Biochemist: A loop methionine sits among the greasy and charged residues of this site on the rhodanese domain of Histophilus somni tRNA sulfurtransferase. The binder is an antibody Fv.

The target reads: LSANEVILDIRSPEEVDDKPLEISGQNIILMPFYKLSSHFAELDQSKNYVLYCERGVMSKLQALYLREKGFDNVKVLNKIS

The starting design reads: VH: QVQLQESGPGLVKPSETLSLTCTVSGFSITRFGVHWVRQAPGKGLEWLGVIHVDDPPDYNTPFTSRLTISVDTSKNQFSLKLSSVTAADTAVYYCARDEFESQGHWGQGTLVTVSS VL: EIVLTQSPDFQSVTPKEKVTITCRASTSVRQNLHWYQQKPDQSPKLLIKHASESASGIPSRFSGSGSGTDFTLTINSLEAEDAATYYCQQSKGRSYTFGQGTKLEIK

Here is the predicted structure of the unmutated complex.
């Protein structure tokens, strides 16, 4: 992960409270999956976003959704632990 | 230029319904949601709720039984209805455009007084 | 309900000084914490979003820090125009809340 990437933790607030995501030196924003689609237009297309969820399934679905809508600067992060 | 403007009656009688409209311009209401926030005279800010066009609104918990927030895309308008008002509902009411969960563009506010 | 408690409630400060305002959440809000400035008789203005990201057009003397439950808004070298009330707001879940506000006056 580069310092220029923004991590979007798309888990529910309850999941985040149970298993916090901690990565030193990284900007991590909690954006539960149910909020992501309504904020699509506000994503900064000059930035690189990395979507995180515990199993990667929701992150892959949301990444595909964003790419279908024309936002290609998105990756999925599956390997924190 | 992003603009939001609140409108509605300045005086509402107790037990009646407060109705406000937020007219917006300079952005697409299908891209951005709108929050409602109020401020009683001399007091702090109180978040009331938010609506994004294709989603149900989210409300501040104490208001769930009295508050309705809606949107009319054909008129570029967001609406707030607060039922069964009392003097405690006297406040300046603001609408504000959602900015990644924050409120980055605000209307000028409109004072609503609840009085007989 | 998540309660945000700001400190101090009021502070009288001298221009050019560094000012620190804190916001403490009753439970972790991670980085979902925003700061607003409100001058008398004006609408609030967004300063900082998601704990530390400056909003567009905000002077560099304003910065935010913190995560979890403890957050700080810092004004480096205060200007007279910064006399205002400052609010924090959390957006962790579906119901958002503001702190009670911190009023700054300039000597």
């Amino acid at each position: 992960l580069s310092a220029n990437e923004v991590i979007l933790d798309i888990r529910s607030p309850e999941e985040v409270d149970d298993k916090p995501l901690e990565i030193s030196g990284q900007n991590i924003i909690l954006m539960p999956f149910y909020k992501l689609s309504s904020h699509f237009a506000e994503l900064d297309q000059s930035k690189n976003y990395v979507l995180y969820c515990e199993r990667g399934v929701m992150s892959k679905l949301q990444a595909l959704y964003l790419r279908e809508k024309g936002f290609d600067n998105v990756k999925v992060l599956n390997k924190i632990s | 230029q992003v603009q939001l403007q609140e409108s509605g009656p300045g005086l509402v009688k107790p037990s009646e319904t407060l109705s406000l409209t937020c007219t917006v311009s300079g952005f697409s209401i299908t891209r951005f949601g709108v929050h409602w926030v109020r401020q009683a005279p001399g007091k702090g800010l109180e978040w009331l709720g938010v609506i994004h066009v294709d989603d149900p609104p989210d409300y501040n918990t104490p208001f769930t039984s009295r508050l309705t927030i809606s949107v009319d895309t054909s008129k570029n308008q967001f609406s707030l209805k607060l039922s069964s008002v009392t003097a405690a509902d006297t406040a300046v009411y603001y609408c504000a455009r959602d900015e990644f969960e924050s409120q980055g563009h605000w209307g000028q506010g409109t004072l609503v007084t609840v009085s007989s | 309900e998540i309660v945000l408690t700001q400190s101090p409630d009021f502070q009288s400060v001298t221009p050019k000084e560094k000012v620190t305002i804190t916001c403490r959440a009753s439970t972790s809000v991670r980085q979902n914490l925003h700061w607003y400035q409100q001058k008398p008789d004006q609408s609030p203005k967004l300063l900082i979003k998601h704990a530390s990201e400056s909003a567009s057009g905000i002077p560099s003397r304003f910065s935010g820090s913190g995560s979890g439950t403890d957050f700080t808004l810092t004004i480096n070298s205060l200007e007279a125009e910064d006399a205002a009330t400052y609010y924090c707001q959390q957006s962790k879940g579906r119901s958002y809340t503001f702190g009670q506000g911190t009023k700054l006056e300039i000597k």

Structural biologist: Every structure and binding verdict here comes from computation, not experiment. H: and L: mark the antibody's heavy and light chains, unprefixed residues are the target's, and numbering is sequential along each chain. Each mutant is made from the template, the best design so far.

Biochemist: What does H:H52S with L:R30M do?

Structural biologist: Predicted binding is reduced. In the template, H:H52 in CDR-H2 touches S38, while L:R30 in CDR-L1 lies against V16 and L30 and hydrogen-bonds to the L21 backbone. Methionine cannot donate that bond, but the mutant has no reliable placement, so blame is uncertain.

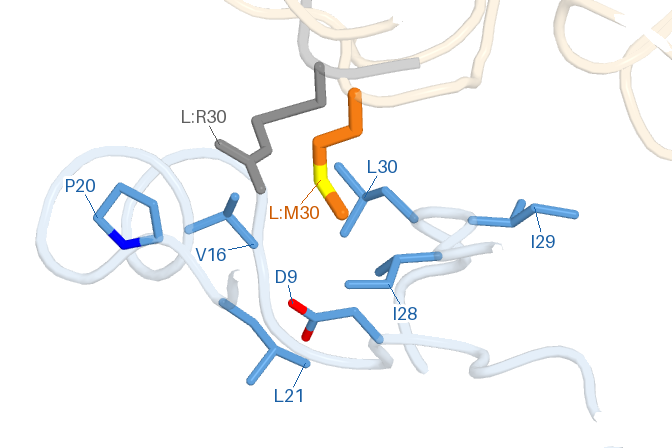
L:R30M near V16, L21 and L30, with the old side chain gray, the new one orange and target residues blue. Here and below, any dashes link polar atoms that lie close in one sampled model; the text goes by what most predictions agree on, which may be fewer bonds.

Biochemist: And H:D98N with L:S91E?

Structural biologist: Predicted binding is essentially unchanged, so the template stays. In CDR-H3, asparagine trades a hydrogen bond to H39 for one to E42 and removes a like-charge pairing. In CDR-L3, glutamate loses serine's backbone bond to K35. Gains and losses may cancel.

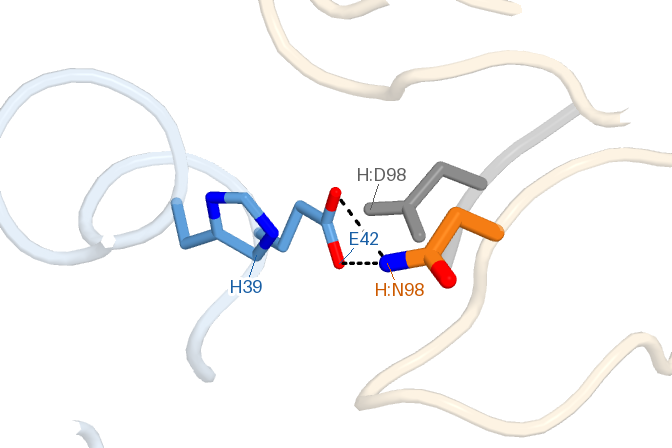
H:D98N beside H39 and E42.

Biochemist: What about L:R94L?

Structural biologist: It is predicted to be damaging. This CDR-L3 arginine rests against Y34. With leucine the complex cannot be modelled confidently, leaving the cause unclear.

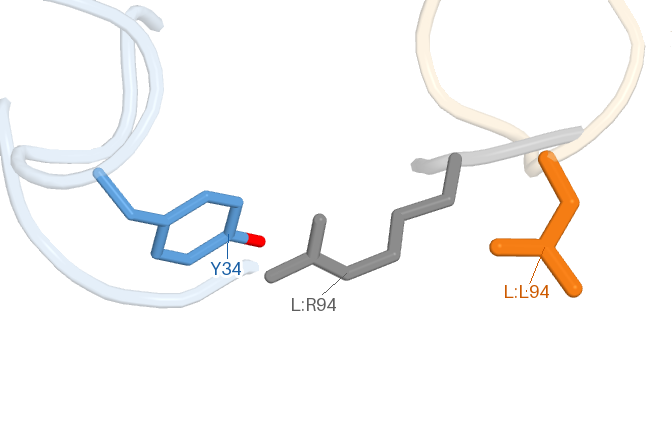
L:R94L beside Y34.

Biochemist: How does L:S91R fare?

Structural biologist: Predicted binding is reduced. Serine's backbone bonds to K35, and arginine might bring unwelcome bulk and positive charge near that lysine, although its own position is unresolved.

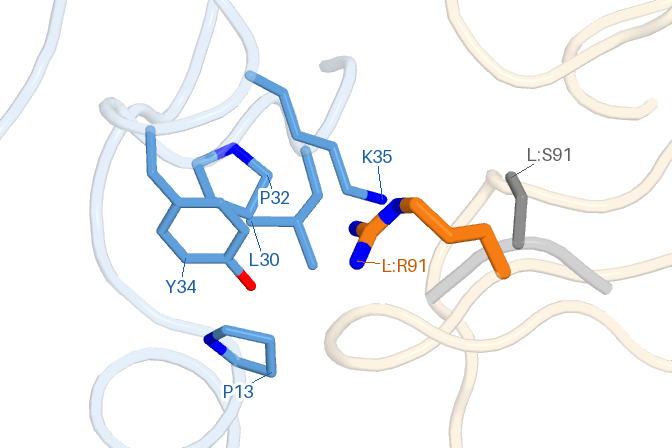
L:S91R laid onto the template's pose, near P32, Y34 and K35.

Biochemist: And arginine in CDR-L1, L:N32R?

Structural biologist: That replacement is predicted to be damaging. Asparagine hydrogen-bonds to the L30 backbone. No dependable pose emerges for arginine, which may be too long for that spacing.

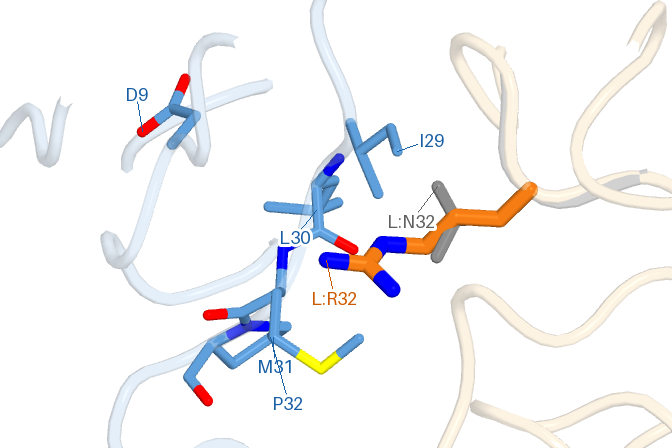
L:N32R laid onto the template's pose, near I29, L30 and M31.

Biochemist: What does H:H52S do alone?

Structural biologist: It reduces predicted binding by itself. Serine is probably too short to reproduce the ring's contact with S38, though the mutant's geometry is uncertain.

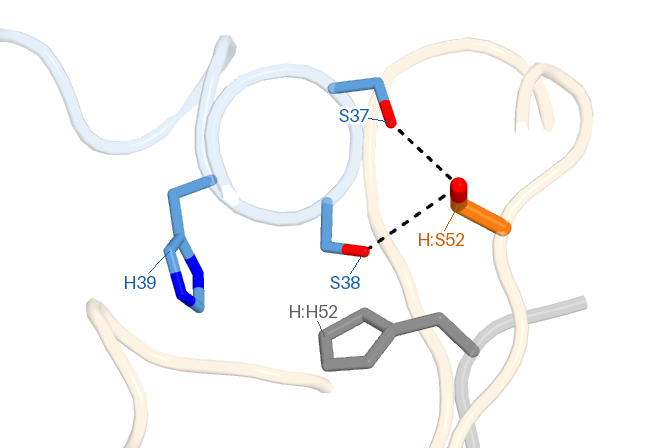
H:H52S near S37, S38 and H39.

Biochemist: How about H:F32S with H:F100Y?

Structural biologist: The pair is predicted to be damaging. H:F32 in CDR-H1 leans on E42, and H:F100 in CDR-H3 nestles among M31, H39, E42 and L43. Losing one ring or adding a hydroxyl to the other could hurt, but neither is isolated and the pose is unreliable.

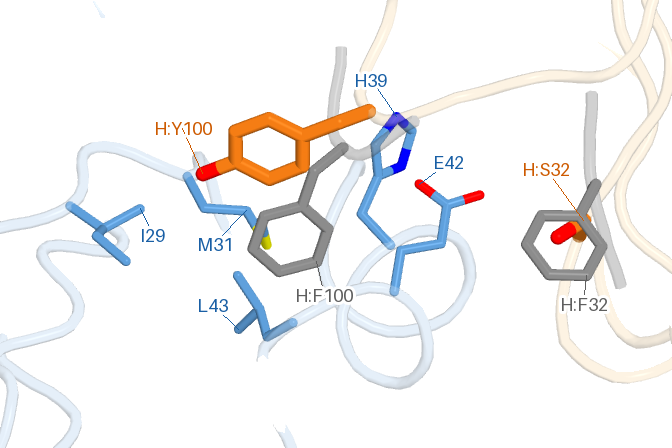
H:F100Y and H:F32S near M31, H39, E42 and L43.

Biochemist: And L:Q31W with L:H50V?

Structural biologist: Predicted binding is reduced, so the starting design remains the template. L:Q31 only grazes N27 and I28, while H50 of the light chain, in CDR-L2, meets I29. The mutant cannot be placed confidently, and either replacement could be responsible.

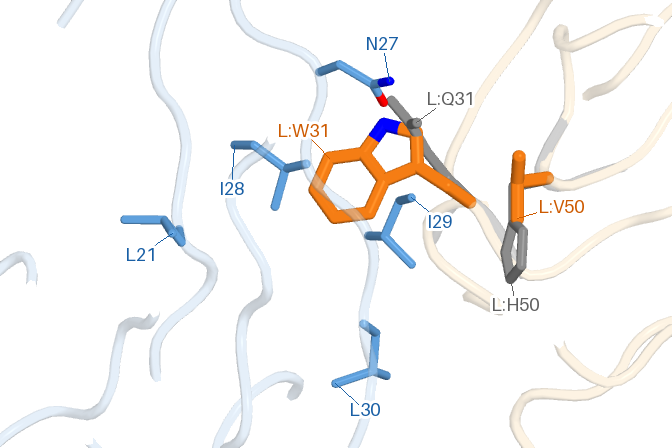
L:Q31W and L:H50V laid onto the template's pose, near N27, I28 and I29.

Biochemist: What happens with H:E101L?

Structural biologist: Predicted binding is improved, and this becomes the template. The CDR-H3 glutamate touches M31, bonds through its backbone to H39 and forms a salt bridge with K35. Leucine keeps only the M31 contact, plausibly a better match for that nonpolar side chain. Elsewhere, H:H52 gains a hydrogen bond to H39 and the H:G33 backbone gains one to E42, while some light-chain contacts lapse.

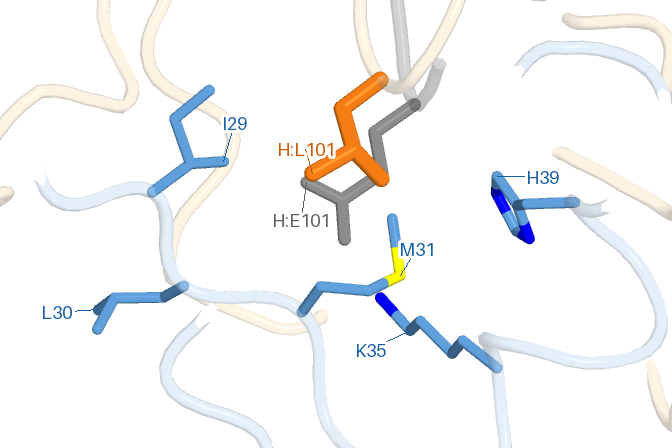
H:E101L near M31, K35 and H39.

Biochemist: What does H:H52Y do on that template?

Structural biologist: It is predicted to be damaging. Histidine now hydrogen-bonds to both H39 and E42. Tyrosine still contacts S38 and H39 but loses the E42 bond, and the bonds from H:G33 to E42 and H:D55 to S38 also go. Histidine seems to fit where serine is too small and tyrosine too large.

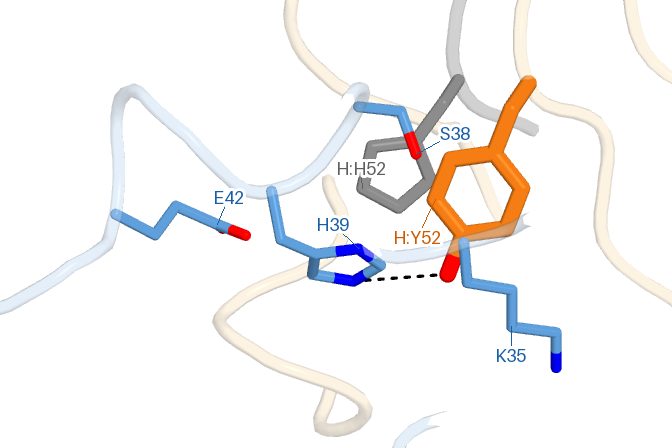
H:H52Y near S38, H39 and E42.

Biochemist: And L:R94G?

Structural biologist: This is predicted to be advantageous and is carried forward. Arginine only brushes Y34 in this template, and glycine makes no lasting contact. L:R30 gains contact with I28, while L:Y96 loses its bond to K35. The contacts hardly explain the gain. Since leucine fares worse, albeit on the starting template, glycine's backbone freedom may matter more than removing charge.

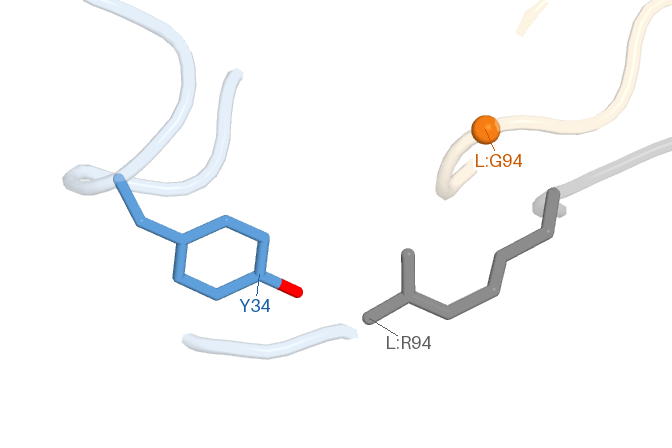
L:R94G beside Y34.

Biochemist: What about H:F32W with L:R30Y?

Structural biologist: Predicted binding is improved, and both enter the template. Tryptophan covers A41 and E42 as phenylalanine does. Tyrosine keeps arginine's contacts with I28, L30 and the L21 backbone, adds packing against D9, V16 and L21, and hydrogen-bonds to D9. A ring with a polar tip seems suited to this mostly greasy patch, but neither replacement can take the credit alone.

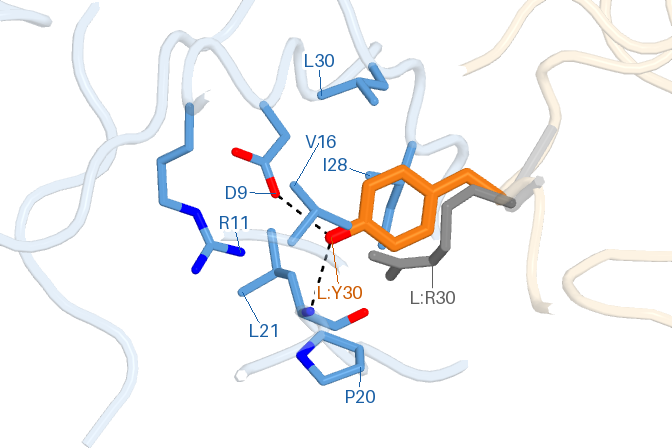
L:R30Y among D9, V16, L21, I28 and L30.

Biochemist: How does L:Y30F with L:N32D fare?

Structural biologist: Predicted binding is greatly reduced, with no trustworthy pose. Phenylalanine lacks the hydroxyl that tyrosine uses for hydrogen bonding, and aspartate brings charge to where asparagine meets I29 and L30. Either could contribute.

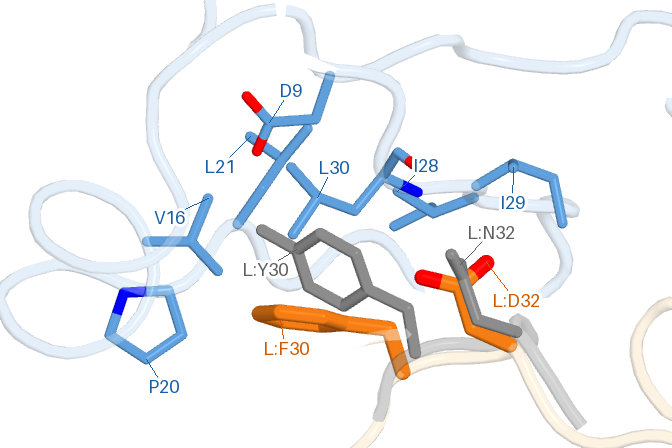
L:Y30F and L:N32D laid onto the template's pose, near D9, L21, I29 and L30.

Biochemist: And L:N32D alone?

Structural biologist: It is predicted to be severely damaging. Aspartate retains the I29 contact and a bond to the L30 backbone, but stops packing against L30. That small shift hardly accounts for the loss; partly burying a charge might. The cost of L:Y30F itself remains unknown.

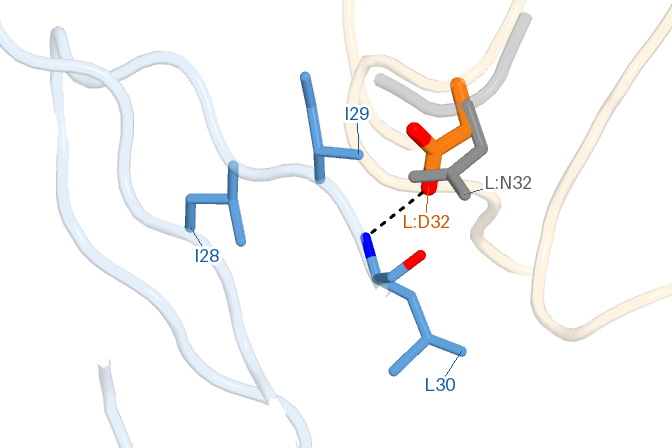
L:N32D beside I28, I29 and L30.

Biochemist: What does L:N32W do?

Structural biologist: Predicted binding is sharply reduced. Asparagine's fit against I29 and L30 gives way to an unresolved complex. Taken with arginine and aspartate, this suggests a need for something small, polar and neutral.

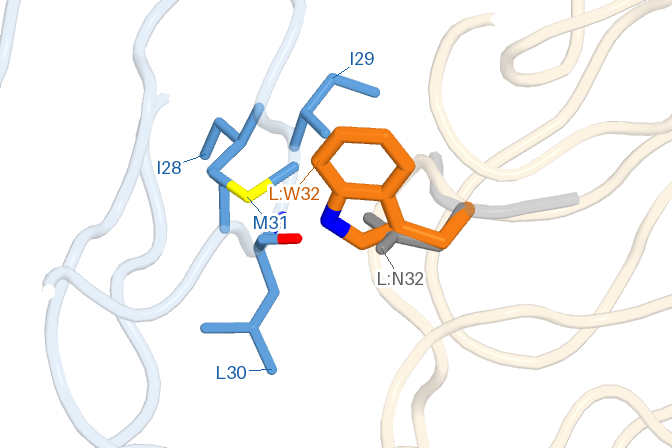
L:N32W laid onto the template's pose, near I29, L30 and M31.

Biochemist: How about H:D98H?

Structural biologist: The prediction is that it is very damaging. Aspartate lies against E42 despite their like charges. Histidine scarcely reaches E42, H:R31 loses A41, and H:F100 loses the target's L8 and M31. Since asparagine is tolerated in an earlier pair, size and loop shape may matter more than charge.

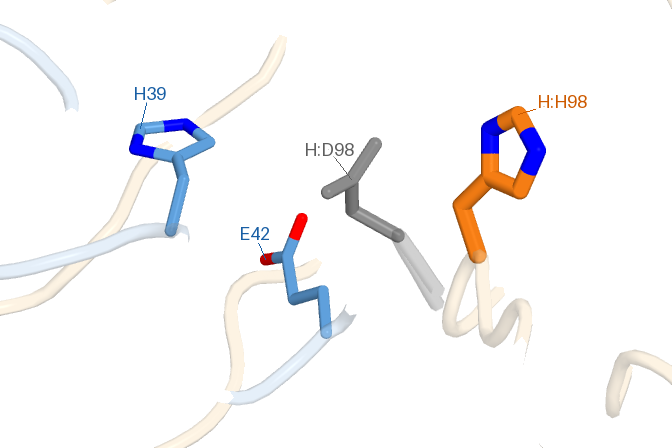
H:D98H beside H39 and E42.

Biochemist: And L:G93S?

Structural biologist: It is predicted to be tolerated, but the template keeps glycine. Glycine skims P13 and L30, and serine makes no persistent contact, so little seems at stake.

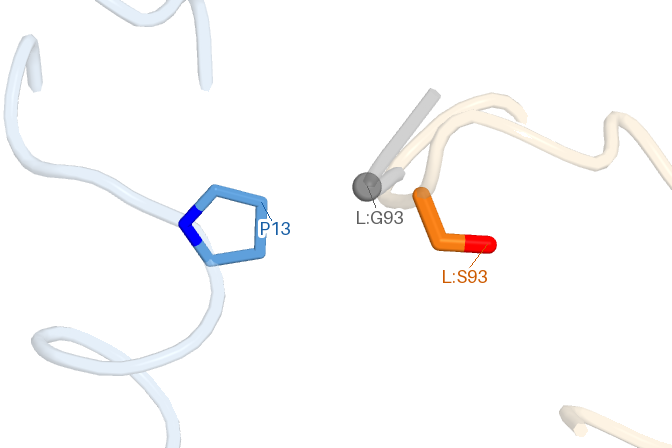
L:G93S near P13.

Biochemist: Which design comes out best overall?

Structural biologist: The one carrying H:F32W, H:E101L, L:R30Y and L:R94G. Its predicted binding is greatly improved over the start, and its modelled interface is moderately confident.

It reads: VH: QVQLQESGPGLVKPSETLSLTCTVSGFSITRWGVHWVRQAPGKGLEWLGVIHVDDPPDYNTPFTSRLTISVDTSKNQFSLKLSSVTAADTAVYYCARDEFLSQGHWGQGTLVTVSS VL: EIVLTQSPDFQSVTPKEKVTITCRASTSVYQNLHWYQQKPDQSPKLLIKHASESASGIPSRFSGSGSGTDFTLTINSLEAEDAATYYCQQSKGGSYTFGQGTKLEIK

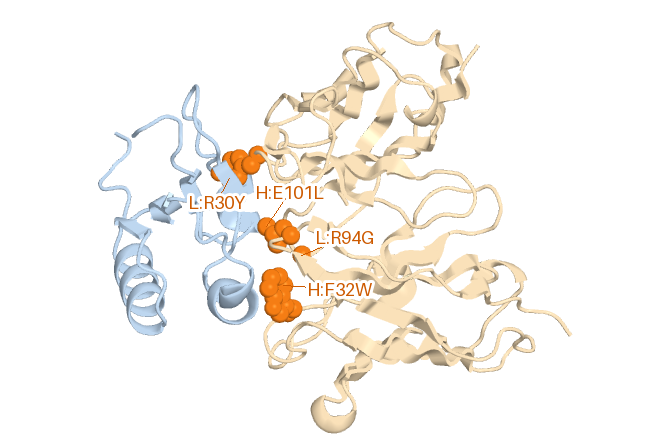
The whole complex, with the target pale blue, the binder pale orange and side chains that differ from the start as orange spheres.

Biochemist: So what does this target want from a binder?

Structural biologist: The predictions favor nonpolar side chains against M31: phenylalanine at H:100 and leucine at H:101, even at the price of a salt bridge. Along the helical stretch from S38 to E42, they favor a hydrogen-bonding histidine at H:52, a compact residue such as aspartate at H:98 and, on evidence from paired replacements only, an aromatic ring at H:32.

Along the strand from I28 to L30, they favor neutral asparagine at L:32 and, again from paired replacements, tyrosine at L:30. Glycine suits L:94, and modelled salt bridges join H:D58 to K35, L:E53 to K47 and L:K92 to D17. The predictions argue against charge or bulk at L:32, serine or tyrosine at H:52, histidine at H:98, arginine at L:91 and leucine at L:94.